The target is a HIT family protein from Devosia.

Target sequence: MTEPGCRFCRANGLLSDSVILETRHFYLLPSLDPTLQRAGMIVPHRHSENPFEMTPEEWADFGPALAASREHFAALEPDGYTLGWNVGAVGGQNVFHTHLHIIPRFAGEPLEGKGIRYAFKQQRVGT

Starting minibinder sequence: GNGNGDDEEELFEYLELVEQYRKSMRILYIQMIMMMMMYASSDDPEEKRRLLRNYRSVLADFRSFRRFFEEAMEEIARLLR

Modelled complex:
Amino acid sequence: MTEPGCRFCRANGLLSDSVILETRHFYLLPSLDPTLQRAGMIVPHRHSENPFEMTPEEWADFGPALAASREHFAALEPDGYTLGWNVGAVGGQNVFHTHLHIIPRFAGEPLEGKGIRYAFKQQRVGT
Amino acid sequence: GNGNGDDEEELFEYLELVEQYRKSMRILYIQMIMMMMMYASSDDPEEKRRLLRNYRSVLADFRSFRRFFEEAMEEIARLLR
Repeated sequence: MTEPGCRFCRANGLLSDSVILETRHFYLLPSLDPTLQRAGMIVPHRHSENPFEMTPEEWADFGPALAASREHFAALEPDGYTLGWNVGAVGGQNVFHTHLHIIPRFAGEPLEGKGIRYAFKQQRVGT
Repeated sequence: GNGNGDDEEELFEYLELVEQYRKSMRILYIQMIMMMMMYASSDDPEEKRRLLRNYRSVLADFRSFRRFFEEAMEEIARLLR
């Protein structure tokens, strides 16, 4: 099913031709956010709003899709990865089509060693 | 002013960041135009409501990238004083 106006529903024609690879149920899309220069998103072809709505068939293909996406980023020789879904507006989701951020991480980067919890720790210190 | 290799490197980093935000903002702007055209051509109230929700999502990203673009421009201005 295609959601009208959804950027991640490919049938809407709102994406550039920058899809990096695809599997049976997913495709890999580069991030538009310049602060995530080398990051991507693993996106199901079917419109669902969060990973809790993914089908058993999608979950069965997720491992292969993640592996293919990691292989793509391996050329950058990352030292690690941060993977994450933002679910719901409160959780930071802005595009309501399920997508997993895949963010290669590198030794020496400004935020080396700082993961998903870092922003929450900063709020406690700043307040 | 007192620029040297470090100041020059920082300036190039901000100039590159500004260029990337400009490119991303242009993509988002085109998406907003396309969504407005889809909205105008639709006669289905449900479709229109979904288009509006998705338009707000693109607008939110555009506003966020515009803010970071403006911040980077301020840093460039500071480095050039």

Every structure and every statement about binding here comes from computation, and none from experimental measurement.

Round 1 applies M35E/R50W to the starting design, which serves as the reference until a variant outperforms it. Binder M35, in helix 1, rests against target L14, while binder R50, in helix 2, lies against target E3 and P4 and forms a salt bridge with E3. Predicted affinity falls steeply, and the edits are dropped. The variant cannot be placed reliably on the target. Putting a charge beside a leucine and removing a salt bridge are both plausible causes.

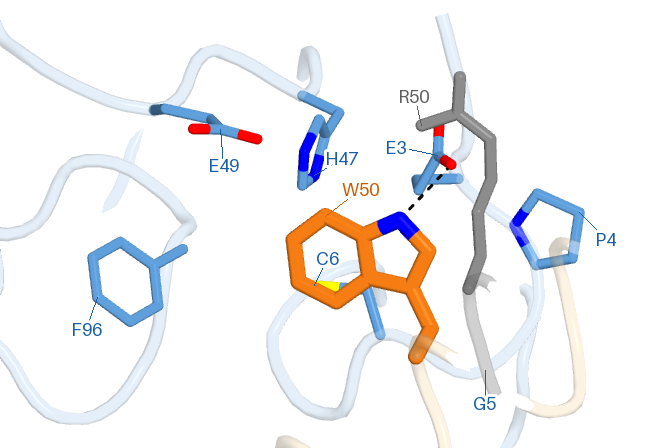
R50W is shown with the old side chain in gray, the new one in orange, and target residues including E3, P4, E49 and F96 in blue. The close-ups each come from a single predicted structure, whose polar contacts are dashed; some don't hold up in repeat predictions, and the text doesn't count them.

Round 2 tests L28Q, at a helix 1 leucine that only grazes target R7 and L32. The edit is expected to hurt, so the leucine stays. No dependable binding geometry emerges, but the result suggests that this position prefers a nonpolar side chain to an amide.

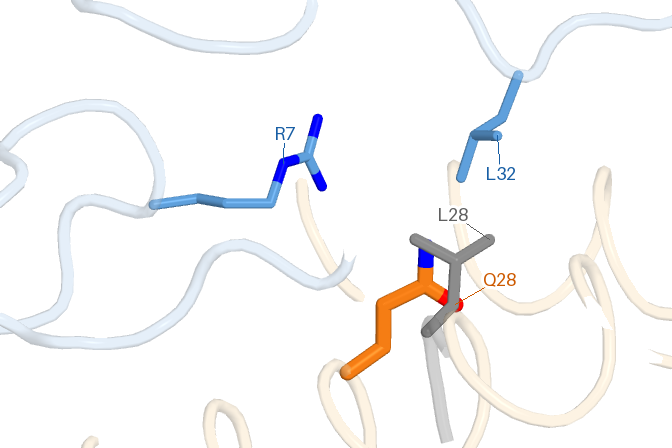
L28Q is shown near target R7 and L32.

In round 3, M37A shortens a helix 1 methionine that has no consistent contact with the target. Predicted affinity rises, and the variant becomes the reference. The alanine makes no lasting contact either, although binder S24 now fits against target L32. The effect may be indirect, and the contacts do not establish its cause.

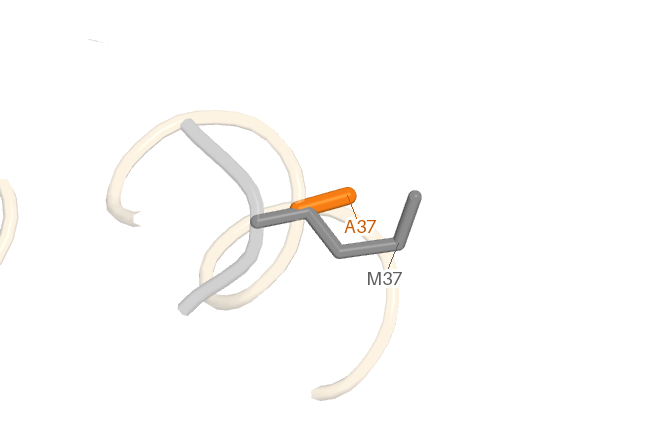
M37A is shown with no target residue close enough to be drawn.

Round 4 combines M35Q/E47I. In the reference, binder M35 touches target G5 and L14, and binder E47, in helix 2, touches target P4. The pair is expected to enhance affinity, and both edits are carried forward. Binder Q35 hydrogen-bonds to the backbone of target G5, I47 keeps the proline contact, and binder M38 gains a contact with target N12. An amide suits an exposed backbone and isoleucine suits a proline ring, so this round alone cannot assign the gain.

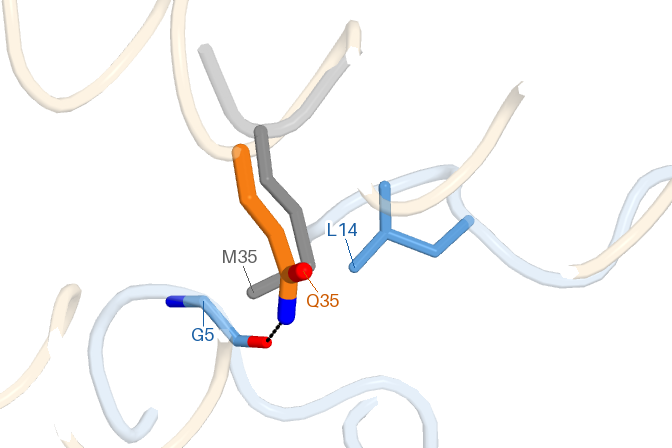
M35Q is shown beside target G5 and L14.

Round 5 introduces A60K in helix 2, where the alanine lightly brushes target N94. Predicted affinity is essentially unchanged, and the reference stands. The lysine remains just as marginal, while binder M38 loses its contact with target L14. The added charge apparently finds no useful partner.

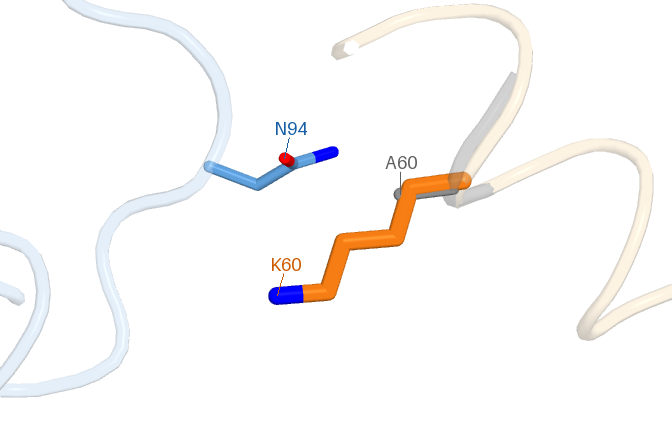
A60K is shown near target N94.

The edit in round 6 is Y21R, at a helix 1 tyrosine lying against target P34. It is expected to reduce affinity sharply and is discarded. The arginine still touches P34 and even hydrogen-bonds to its backbone, and new contacts appear with target S16 and G5. However, binder Q20 loses target P34, and binder S24 loses both its hydrogen bond and its packing with target L32. The long, charged side chain may shift helix 1 at a cost that the new interactions cannot repay.

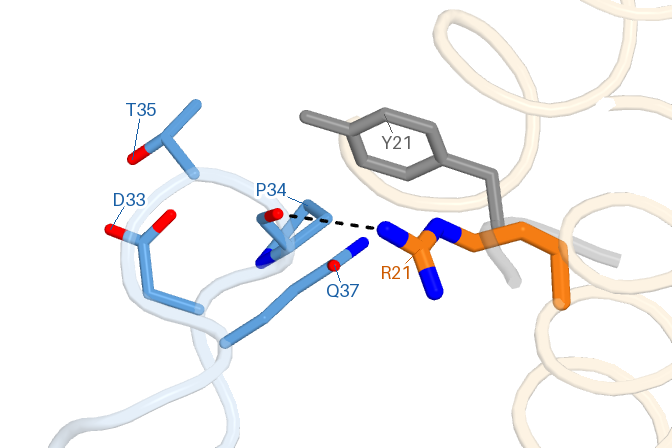
Y21R is shown with target D33, P34, T35 and Q37.

Round 7 makes the edit L28E, at a binder leucine that now sits against target L32. A large fall in predicted affinity follows, and the leucine is retained. The model gives no trustworthy bound arrangement. Glutamate probably pays heavily for shedding water beside a hydrophobic residue, which agrees with the milder loss for neutral glutamine in round 2.

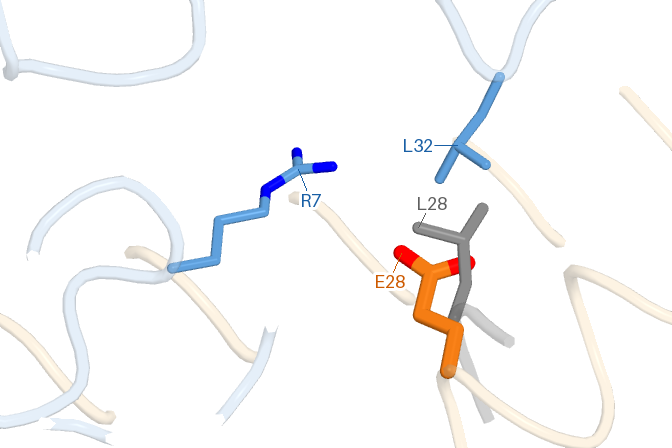
L28E is shown near target R7 and L32, with the variant laid onto the earlier design's pose.

Round 8 pairs Q20F/R50H. Binder Q20, in helix 1, contacts target P34, and binder R50 holds its salt bridge to target E3 while touching P4. Together the edits are expected to hurt badly, and neither is kept. The phenylalanine still meets P34, and the histidine retains both neighbors, with a hydrogen bond replacing the salt bridge. Binder S24 and I27 both lose target L32. Weaker charge pairing, a disturbed helix 1, or both could be responsible.

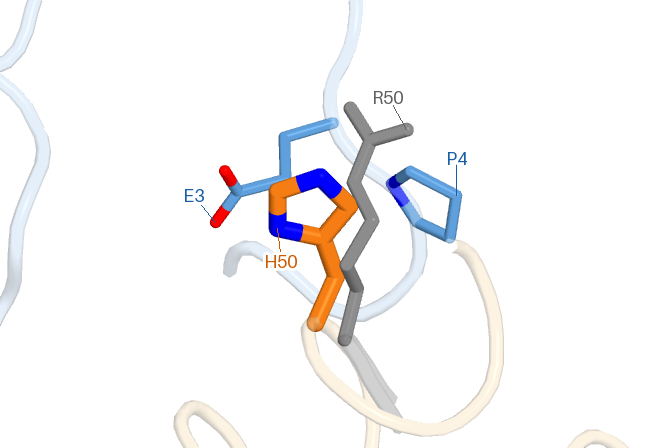
R50H is shown beside target E3 and P4.

In round 9, S24E/S57D turns two binder serines into acids. S24, in helix 1, touches target L32 and hydrogen-bonds to its backbone, while S57, in helix 2, hydrogen-bonds to the side chain and backbone of target N94. Predicted affinity drops sharply, leaving the reference in place. No reliable complex is obtained. Either closely fitted site may lack room for a larger, charged group.

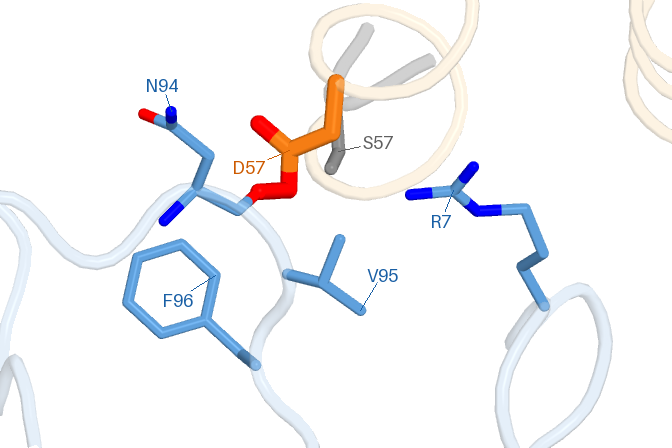
S57D is shown among target R7, N94, V95 and F96.

Round 10 tries M38V/L51V. Binder M38 reaches from helix 1 to target N12 and L14, and binder L51 meets target P4 from helix 2. The combination is expected to reduce affinity and is set aside. V51 preserves the proline contact, but V38 no longer engages the target. Binder Q35 gains packing with target G5, whereas binder R50 loses target P4 and binder S57 loses a hydrogen bond to target N94. Valine may be too short at position 38, and its branching is also less favorable in either helix.

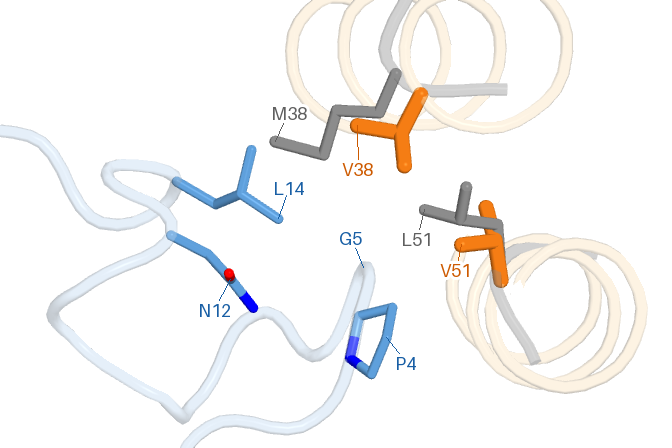
M38V/L51V is shown with target P4, G5, N12 and L14.

Round 11 applies Y21V/R50K, changing the binder tyrosine against target P34 and the arginine against target E3 and P4. Predicted affinity holds about level, so the edits are not adopted. Both replacements keep these neighbors, though the lysine forms no salt bridge. Binder F65 and F68 gain contacts with target P34, and F68 also with T35, while binder Q20 and M38 lose target P34 and N12, respectively. A smaller residue at 21 may let the phenylalanines compensate, and lysine at least preserves the positive charge.

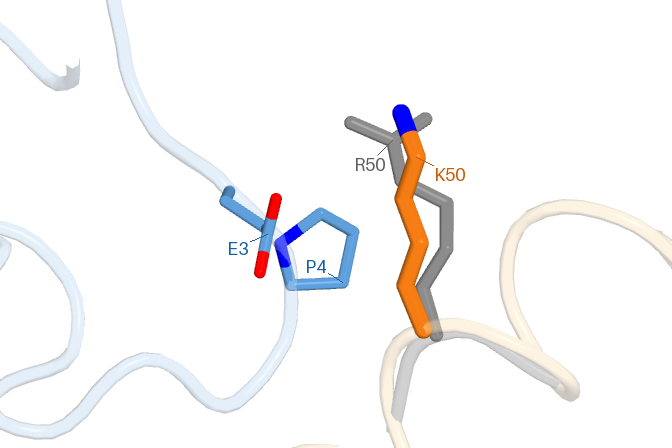
R50K is shown next to target E3 and P4.

Round 12 examines R53L, at a helix 2 arginine that forms salt bridges with target E3 and E49. This single edit is expected to hurt greatly, and the arginine remains. The variant has no well-defined placement on the target. Leucine cannot pair with either carboxylate, so the loss of an electrostatic anchor is the likely explanation.

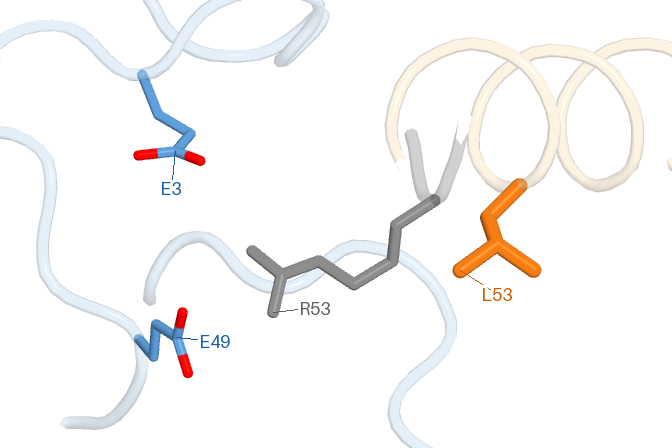
R53L is shown with target E3 and E49.

In round 13, the edits are Q35M/S57A. Binder Q35 hydrogen-bonds to the backbone of target G5, and binder S57 bonds to target N94. Predicted affinity falls far below that of the reference, which is retained. Methionine touches target G5 and L14 without the hydrogen bond, and alanine keeps only packing and its own backbone bond to N94. Binder M38 also loses target N12 and L14, and binder N54 its bond to target E3, although binder Y21 gains one to target D33. The missing side-chain hydrogen bonds probably matter, but their shares cannot be separated.

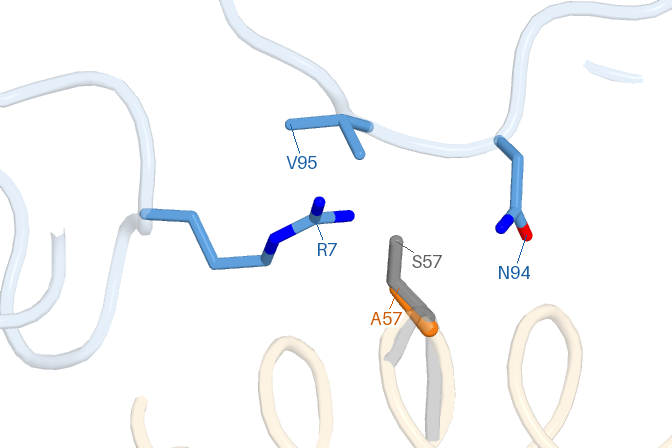
S57A is shown near target R7, N94 and V95.

Round 14 tests S24A/I47T, at the binder serine bonded to the backbone of target L32 and the isoleucine against target P4. The pair is expected to make little difference, and the reference is unchanged. Alanine still touches L32 without the hydrogen bond, and threonine still touches P4. Small size may therefore matter more than the hydroxyl at 24, while 47 appears tolerant.

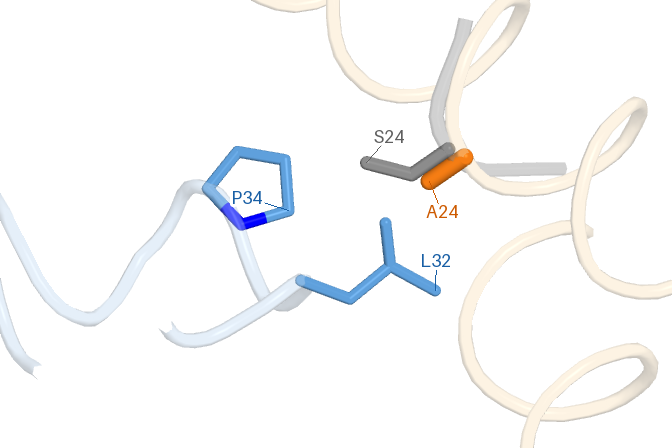
S24A is shown beside target L32 and P34.

Round 15 introduces L28F/V58T. Binder L28 contacts target L32, and binder V58, in helix 2, lies against target R7. These edits are expected to help, and both enter the reference. Phenylalanine maintains the L32 contact with a larger nonpolar surface, while threonine, similar in shape to valine, keeps the R7 contact and adds a hydrogen bond to it. Either or both could account for the gain.

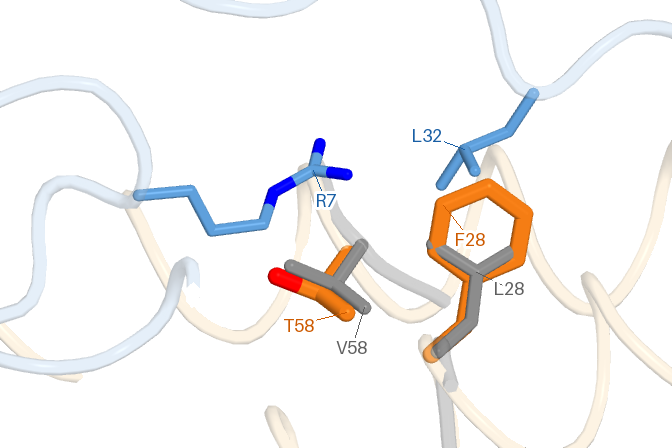
L28F/V58T is shown with target R7 and L32.

Round 16 places two tyrosines through M34Y/R50Y. Binder M34, in helix 1, rests on target L14, and binder R50 pairs with target E3 and touches P4. The result is a steep decline in predicted affinity, and both edits are dropped. Y34 keeps the L14 contact, which binder Q31 gains and binder M38 loses. Y50 leaves E3 and P4 and only skims target E49 and F96. That departure is a plausible cause, though crowding around L14 may contribute.

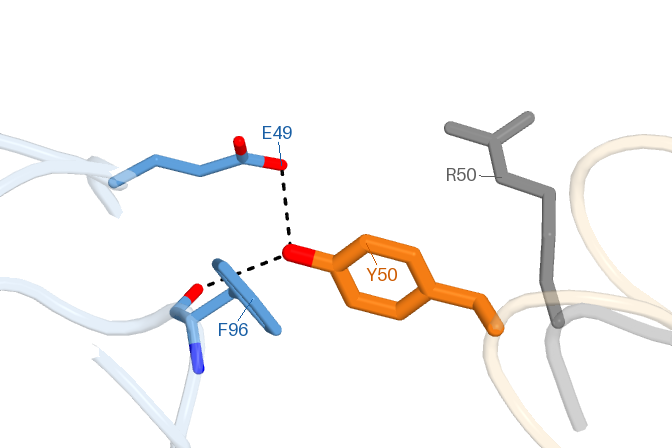
R50Y is shown near target E49 and F96, with the old binder laid onto the new pose.

In round 17, Y21T/S64E alters the binder tyrosine against target P34 and a helix 2 serine with no persistent target contact. Predicted affinity scarcely moves, and the reference stays. Threonine only grazes P34, and glutamate finds no stable partner. Binder Q20 loses P34 while binder F68 reaches target T35, which suggests compensation like that in round 11.

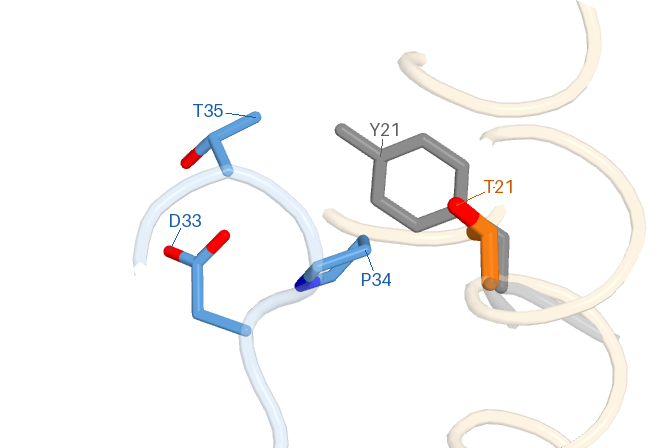
Y21T is shown with target D33, P34 and T35.

Round 18 makes the single edit Q35L, at the binder glutamine bonded to the backbone of target G5. It is expected to reduce affinity greatly and is not kept. Leucine touches target G5 and L14 but cannot supply the hydrogen bond, and binder N54 loses its bond to target E3 and its contact with C6. Together with rounds 4 and 13, this suggests that the glutamine helps hold this target loop in place against both helices.

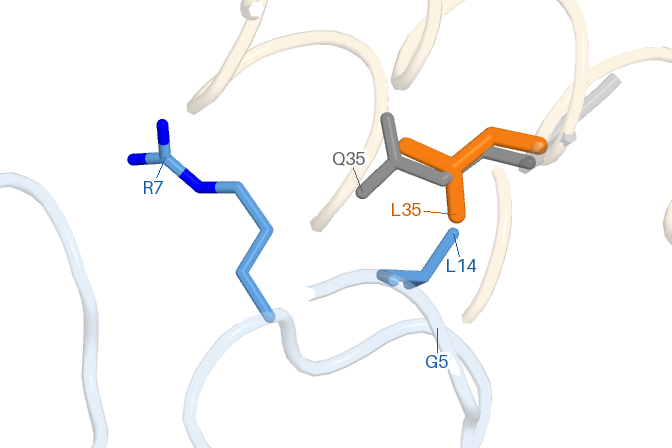
Q35L is shown among target G5, R7 and L14.

The best design overall is the reference from round 15. It carries L28F/M35Q/M37A/E47I/V58T, has a confidently modelled interface, and is predicted to bind far better than the starting design.

Final sequence: GNGNGDDEEELFEYLELVEQYRKSMRIFYIQMIMQMAMYASSDDPEIKRRLLRNYRSTLADFRSFRRFFEEAMEEIARLLR

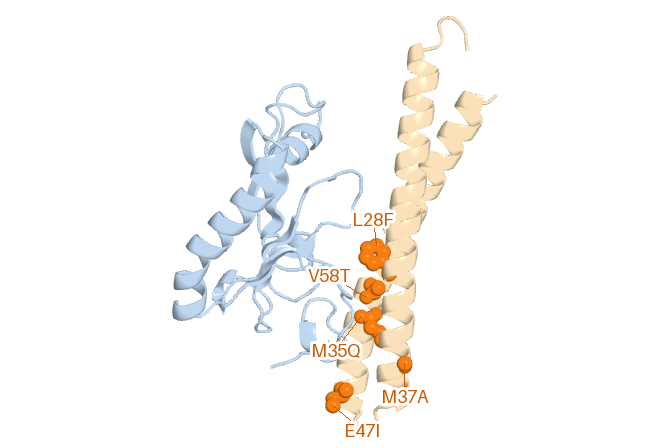
The whole final complex is shown with the target in pale blue, the binder in pale orange, and the side chains that differ from the start as orange spheres.

The predictions favor a binder that meets this target's loops with a largely polar face on helix 2. Binder R53, paired with target E49 in the final model, has the clearest support. A positive residue at binder position 50, near target E3, also seems preferred: the lysine variant holds level while the tryptophan, histidine and tyrosine variants fare much worse, though each carries a second edit. Binder S57, T58 and D61 supply hydrogen bonds and a salt bridge around target R7 and N94, and binder N54 bonds to target E3 and the P4 backbone. N54 and D61 are never edited, so their roles rest on modelled contacts alone.

On helix 1, the predictions favor a nonpolar residue at 28 and probably a small one at 24, both against target L32. They favor glutamine at 35 for the backbone of target G5 and, less certainly, methionines at 34 and 38 against target L14. Alanine is preferred to methionine at 37, despite making no direct contact, and position 21 appears to accept several neutral residues beside target P34. The choices most clearly disfavored are arginine at 21, glutamine or glutamate at 28, and leucine in place of the hydrogen-bonding residue at 35 or the positive charge at 53.